The target is a putative bacterial pterin-4-alpha-carbinolamine dehydratase.

Target sequence: MARMNERQIAAALRSLRGWKRDGGSFRRTFRRKDFAAAMGFVQSVALLAERMDHHPDIDIRWNTVTLVLSTRSEGGITHRDVDLAERINSLS

Starting nanobody, numbered sequentially rather than by an antibody scheme: DVQLVESGGGLVQPGGSLRLSCAASESISGIVLMAWYRQGPGEQRELVAVILKDGIADYADSVKGRFTISRDNAKNMVYLLMSNLRPEDTAVYYCNRIDGGPWGQGTQVTVSS

In silico complex, binder last:
């Protein structure tokens, strides 16, 4: 399916706790106890992403992980980004 | 894991209509996206329609204006109303979360004169 329109994105965000819109992307920052916990979280995200064949940008700064989701082939946010965000929220 | 059982398929003439049903084993009210997929003979499974938990829907271009997805969170049901069916809509139809698994058996829709 193609890129979501503004109405669809707004509706999805109301259901995606902690995620915010950043231009053509969803963004959320996760803080963990320490570096090992952050890396464990990243590994769980990687397994989800690989299963879905849909991968976030991941920025790791000690105990803090920032995830950015978009669908580059569509030039914006798609339902795949929504689904990945929801599944990431279910990891903890 | 949510178990999903699809039903409502059948043989129909071109231009006809069918209503597919998807019964979930657990509550779907907390699931952000539910979807219908289809898989034609020798083809990959494709996403046909999606619906957010608040009822906002989107469709593949090939079915826009002909198909309507809906969900009844109280009954744990997802529906696909298909109108003006064409031979190319012939496929096994599956209900699931986006890119989810496991898949049910699906329900066969055959559009033939």
């Amino acid at each position: 399916m193609a890129r979501m329109n503004e109405r669809q994105i707004a509706a999805a965000l109301r259901s995606l706790r902690g995620w915010k819109r950043d231009g053509g992307s969803f963004r959320r920052t996760f803080r963990r106890k320490d570096f090992a916990a952050a890396m464990g979280f990243v590994q769980s995200v990687a397994l989800l992403a690989e299963r879905m064949d849909h991968h976030p940008d991941i920025d790791i700064r000690w105990n803090t992980v920032t995830l950015v989701l978009s669908t580059r082939s569509e030039g914006g946010i798609t339902h795949r980004d929504v689904d990945l965000a929801e599944r990431i929220n279910s990891l903890s | 894991d949510v178990q999903l059982v699809e039903s409502g398929g059948g043989l129909v003439q071109p231009g006809g209509s069918l209503r597919l049903s998807c019964a979930a084993s657990e509550s779907i009210s907390g699931i952000v996206l539910m979807a219908w997929y289809r898989q034609g003979p020798g083809e990959q499974r494709e996403l046909v329609a999606v619906i957010l938990k608040d009822g906002i829907a989107d469709y593949a271009d090939s079915v826009k204006g002909r198909f309507t997805i809906s969900r009844d969170n109280a009954k744990n049901m997802v529906y696909l109303l298909m109108s003006n069916l064409r031979p190319e809509d012939t496929a096994v139809y599956y209900c699931n979360r986006i890119d989810g698994g496991p898949w049910g058996q699906g329900t066969q829709v055959t559009v033939s004169s």

All structures and binding effects described here are predicted by computation, and none is a laboratory measurement.

## Mutant 1: V32F

Binding to the target after V32F is predicted to be weaker. In the starting design, our first baseline, V32 of CDR1 lies against the target's S15, V82 and E86, and its backbone hydrogen-bonds to E86. With phenylalanine there, the binder no longer settles into a reliable pose. Valine fits between target helices, and an aromatic ring is probably too bulky for that space. V32 stays.

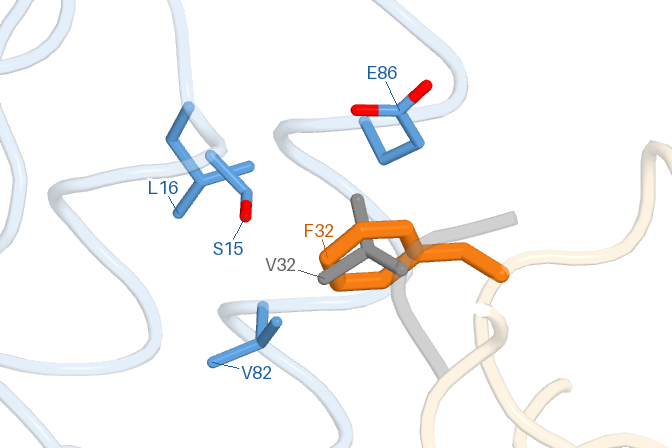
V32F beside target S15, L16, V82 and E86, with the old side chain in gray, the new one in orange and target residues in blue. Here and below, any dashes link polar atoms that lie close in one sampled model; a bond that most other predictions lack is treated as absent in the text.

## Mutant 2: Y59R

The predicted verdict on Y59R is essentially unchanged binding. Y59 in CDR2 only grazes the target's M1, and arginine does the same. Neither the ring nor the positive charge seems to have much to work with at this edge of the interface, so the baseline keeps its tyrosine.

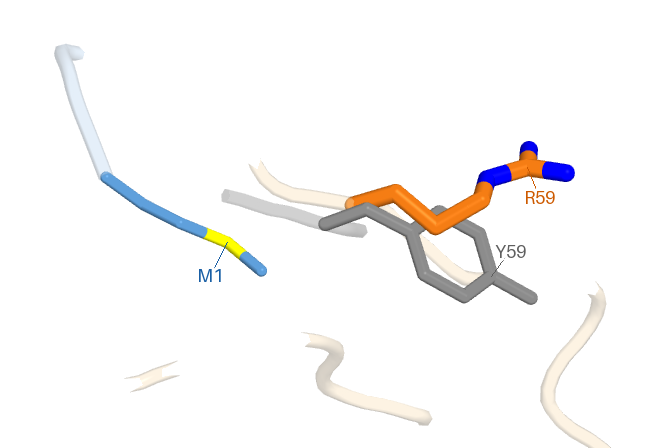
Y59R with target M1.

## Mutant 3: L52M

For predicted binding, L52M makes little difference. L52 in CDR2 rests on A11 and A12 of a target helix, and methionine keeps those contacts while also reaching Q8. The small alanines offer a nonpolar surface that either side chain can apparently cover. The extra reach brings no clear benefit, and leucine is retained.

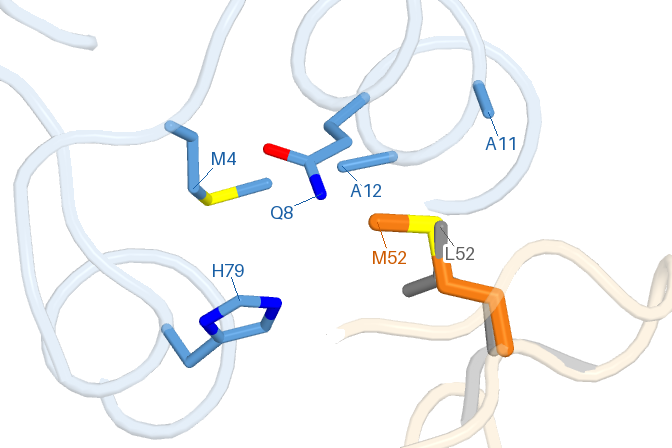
L52M among target M4, Q8, A11, A12 and H79.

## Mutant 4: A57P

A57P is expected to strengthen the complex. This CDR2 position makes only glancing contact with the target's Q8, whether as alanine or proline. Farther off, the binder's R97 gains packing against target R87, but the contacts don't readily explain the improvement. Proline restricts the backbone, so it may hold the neighboring I56 and D58 in a shape that suits the target. A57P enters the baseline.

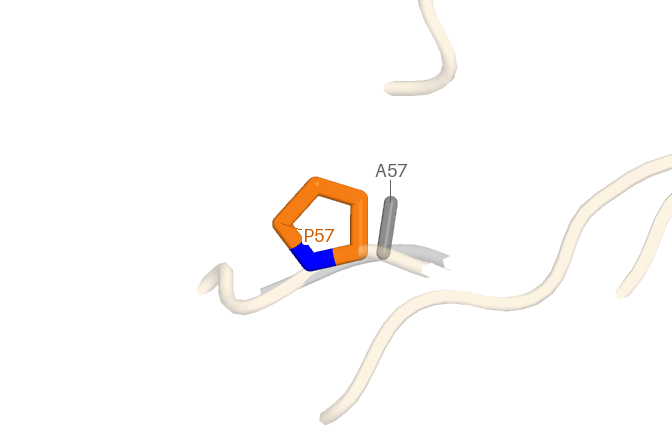
A57P, with no target residue near enough to be drawn.

## Mutant 5: D58Q and G100T

Together, D58Q and G100T render the binder much stronger in the prediction. D58 in CDR2 lies against the target's M1 and Q8 and hydrogen-bonds to Q8. Glutamine keeps the packing but bonds instead to the backbone of A2, in the target's N-terminal loop. It is longer than aspartate, and its amide can donate a hydrogen bond as well as accept one.

In CDR3, G100 brushes target R87, whereas threonine has no lasting contact. Elsewhere, the binder's L33 gains packing on target D83 and I56 on Q8, while R97 loses a salt bridge to D83. The new backbone bond is an attractive explanation, but this mutant alone cannot divide the credit between the mutations. Both are carried forward.

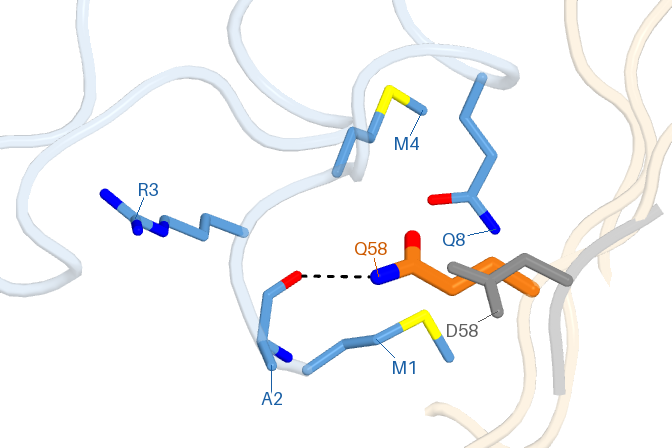
D58Q with target M1, A2, R3, M4 and Q8.

## Mutant 6: T100D

Relative to the baseline, predicted binding improves with T100D. The threonine has no persistent partner on the target, while aspartate comes just within reach of R87. So light a contact says little by itself, but a carboxylate near an arginine can be favorable without close packing, and I would infer an electrostatic gain. D100 joins the baseline.

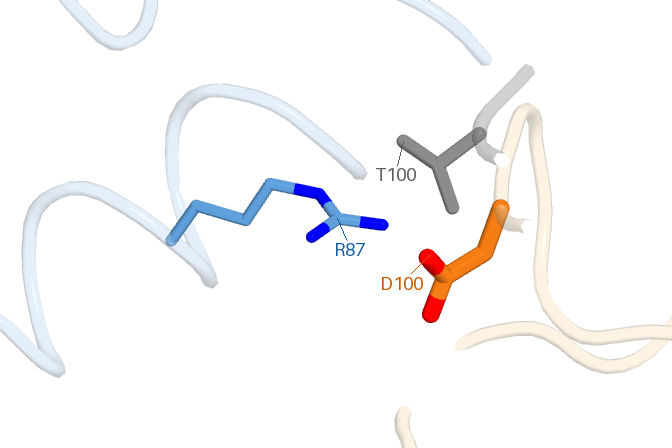
T100D with target R87.

## Mutant 7: R97E and I98Q

Binding after R97E and I98Q is predicted to be reduced. In CDR3, R97 forms a salt bridge with the target's E86, although it also sits near the like-charged R87. Glutamate gives up that bridge and merely skims D83, another acid. I98 lies against target H79 and D83, with its backbone hydrogen-bonded to R87. Glutamine packs on R87 and bonds to it, but leaves H79 and D83.

The binder's V50 also shifts from target M1 to H79, and V32 gains contact with V82. Losing the bridge or the isoleucine's packing could each account for the decline, and we cannot separate them here. Neither mutation is kept.

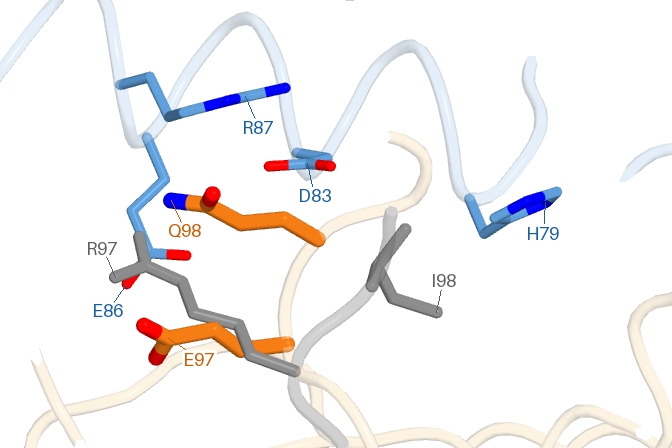
R97E and I98Q with target H79, D83, E86 and R87.

## Mutant 8: Q58D

The computed verdict on Q58D is greatly reduced binding. Restoring aspartate preserves the packing on target M1 and Q8, but trades the hydrogen bond to the A2 backbone for the original one to Q8. Because only position 58 changes, this shows that glutamine matters in the present baseline, and it suggests that D58Q supplied much of the gain in mutant 5. Q58 stays.

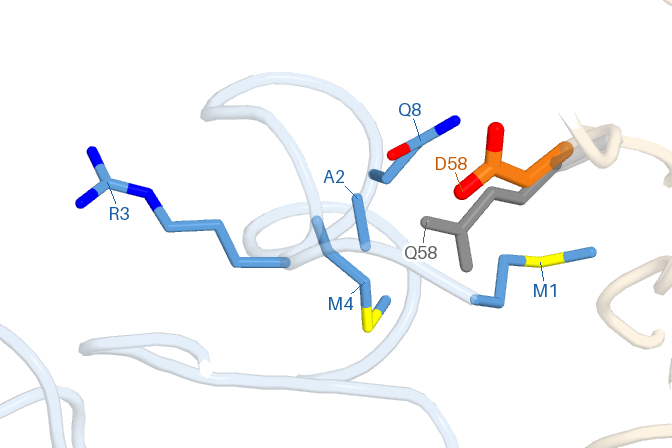
Q58D with target M1, A2, R3, M4 and Q8.

## Mutant 9: Q58S

For predicted binding, Q58S is very harmful. Serine hydrogen-bonds to the target's Q8, but loses both the bond to A2 and the packing on M1 and Q8. Since serine is neutral, aspartate's charge is unlikely to be the whole problem at this position. A bond to Q8 appears to be a poor substitute for reaching the target's backbone, and the baseline keeps Q58.

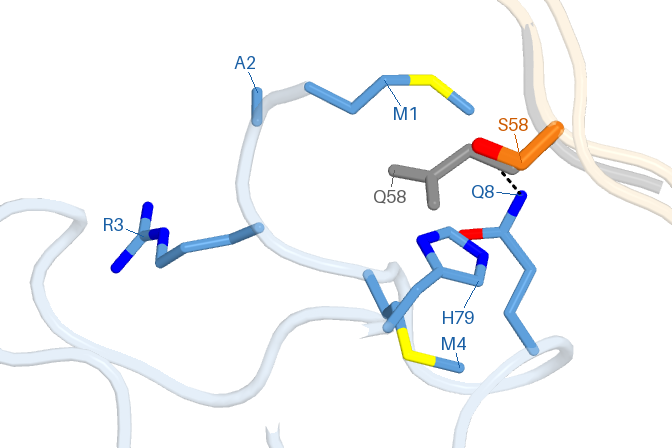
Q58S with target M1, A2, R3, M4, Q8 and H79.

## Mutant 10: D54L

D54L is expected to leave the complex about as stable as before. D54 in CDR2 makes a salt bridge with the target's R14, and leucine packs against that same arginine. An arginine offers a nonpolar stem as well as a charged tip, so one interaction may compensate for the other, or neither may contribute much. D54 remains in the baseline.

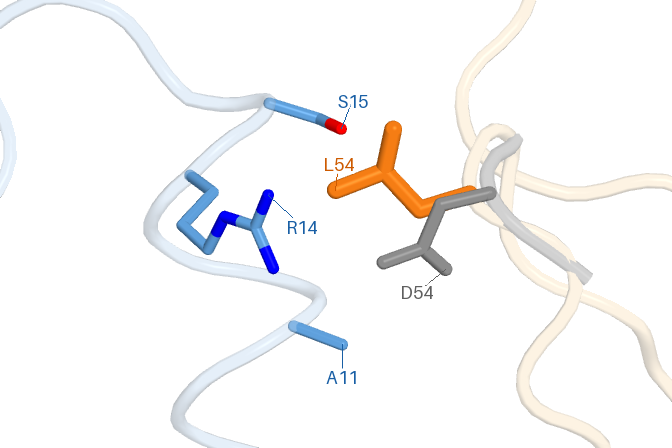
D54L with target A11, R14 and S15.

## Mutant 11: G30R

G30R renders the modelled binder neither appreciably stronger nor weaker. G30 in CDR1 is on the fringe of the interface, in marginal contact with the target's E86. Arginine could in principle pair with that glutamate, but its contact is just as marginal and no salt bridge forms. An opposite charge in the neighborhood is evidently not enough here, and glycine is retained.

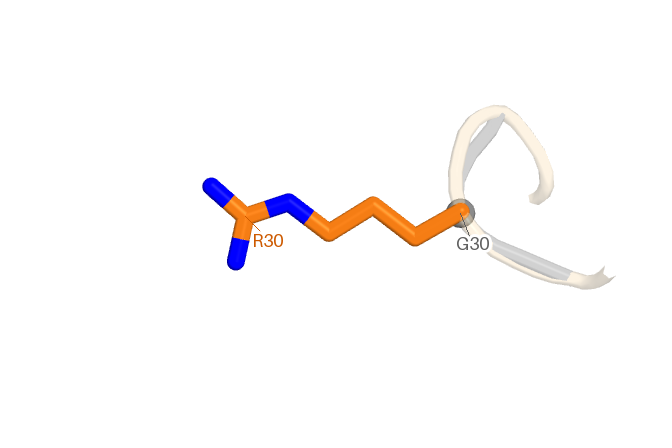
G30R, with no target residue close enough to be shown.

## Mutant 12: L33H

Against the baseline, predicted binding deteriorates sharply with L33H. L33 in CDR1 lies on H79 and V82 of a target helix, and with histidine the complex has no dependable pose. We therefore have no new contacts to inspect, but a flat, polar ring is probably a poor replacement for leucine on this largely nonpolar patch. L33 stays.

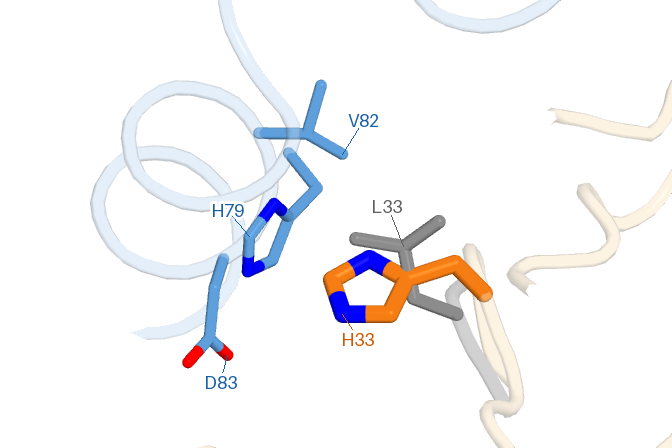
L33H with target H79, V82 and D83.

## Mutant 13: Q58N

Binding after Q58N is predicted to be far weaker. Asparagine has the same amide as glutamine and still lies against the target's M1 and Q8, but it is one methylene shorter and misses the hydrogen bond to the A2 backbone. Aspartate, serine and asparagine all lose that bond, and all fare much worse. I infer that this position needs glutamine's length as well as its polar end, and Q58 is kept.

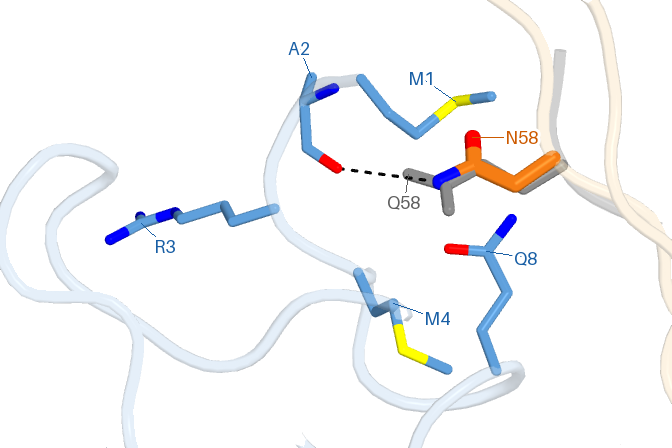
Q58N with target M1, A2, R3, M4 and Q8.

## Mutant 14: V50K and K53Q

The predicted verdict on V50K with K53Q is a large loss of binding. In the baseline, these CDR2 residues rest on separate parts of the target, V50 on M1 and K53 on S15. The double mutant cannot be placed on the target with confidence. Putting a long, charged lysine into a small hydrophobic contact seems the likelier cause, but neither mutation is tested alone, so K53Q may contribute too. Both are discarded.

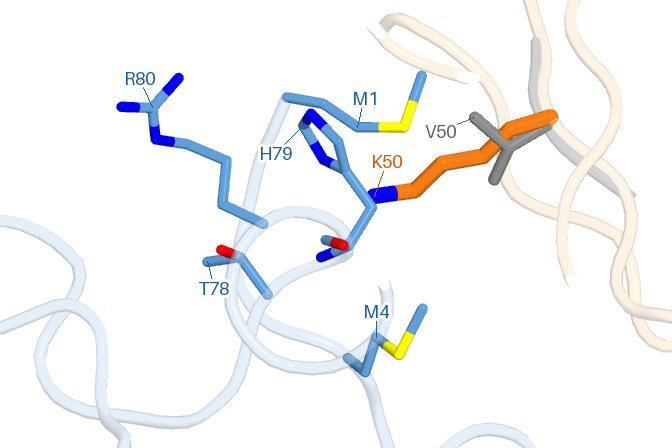
V50K, laid onto the earlier design's pose, with target M1, M4, T78, H79 and R80.

## Mutant 15: R97L

For predicted binding, R97L is harmful. Leucine removes the like-charge pairing with the target's R87, which it now only brushes, but it also removes the salt bridge to E86. That bridge is lost in mutant 7 as well, so it probably outweighs any repulsion from R87. The result does not tell us whether I98Q was itself damaging. R97 stays.

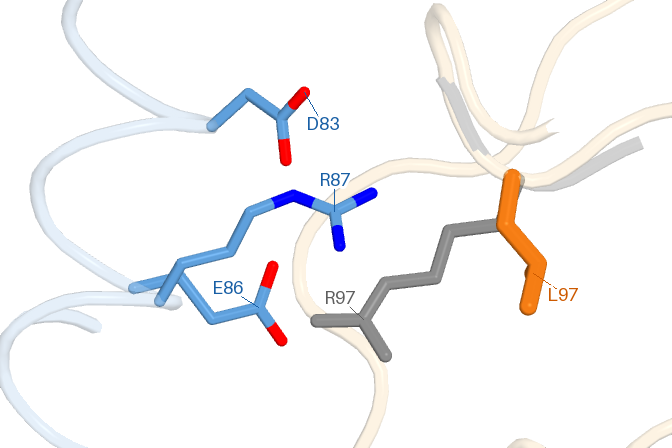
R97L with target D83, E86 and R87.

## Mutant 16: G101E

G101E is expected to strengthen the complex. Neither glycine nor glutamate at this CDR3 position holds a contact with the target, so the effect seems indirect. The binder's D99 is no longer close to the like-charged target D83, which suggests that the loop adjusts in a way that eases repulsion. G101E is carried forward.

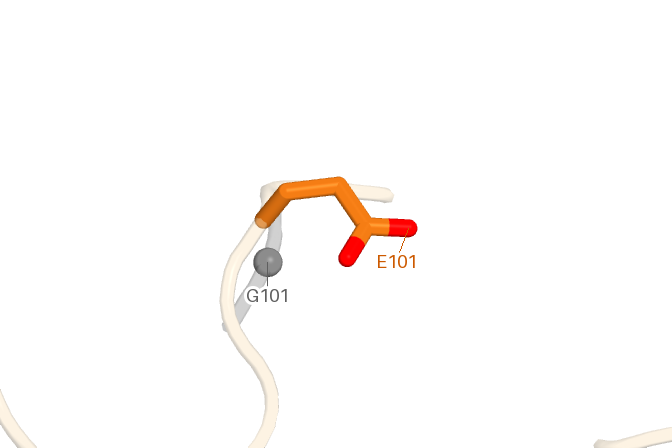
G101E, with no target residue within drawing range.

## What the target wants

The best design overall carries A57P, D58Q, G100D and G101E. It is predicted to bind far better than the starting nanobody, and its modelled interface is confident. In this complex, the P57 backbone hydrogen-bonds to target Q8, and D100 forms a salt bridge with target R87.

Final sequence: DVQLVESGGGLVQPGGSLRLSCAASESISGIVLMAWYRQGPGEQRELVAVILKDGIPQYADSVKGRFTISRDNAKNMVYLLMSNLRPEDTAVYYCNRIDDEPWGQGTQVTVSS

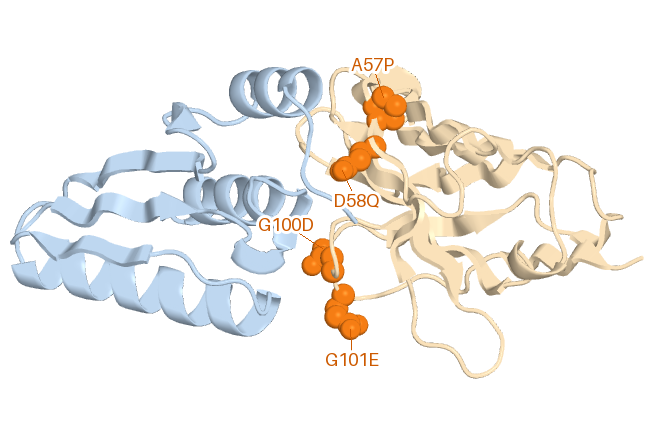
The whole final complex, with the target in pale blue, the binder in pale orange and the side chains that differ from the start as orange spheres.

The predictions most clearly favor glutamine at binder position 58, long enough to hydrogen-bond to the target's A2 backbone while lying against M1 and Q8. Shorter polar residues there are costly. Proline is favored next door at 57, possibly because it steadies CDR2.

On the target helix running from H79 to R87, the predictions favor aliphatic side chains at binder positions 32 and 33, and disfavor phenylalanine at the first and histidine at the second. They also favor charges matched to particular partners, with the binder's R97 facing E86 and D100 facing R87. Glutamate at 101 helps without a direct contact.

The binder's V50, K53 and I98 are sensible to retain, although they were changed only in double mutants. L47 and I56 also pack on the target but remain untested. Positions 30, 52, 54 and 59 tolerate the substitutions tried, without predicted gain. The main things to avoid are shortening Q58, putting rings into the CDR1 contacts at 32 and 33, and giving up the salt bridge from R97.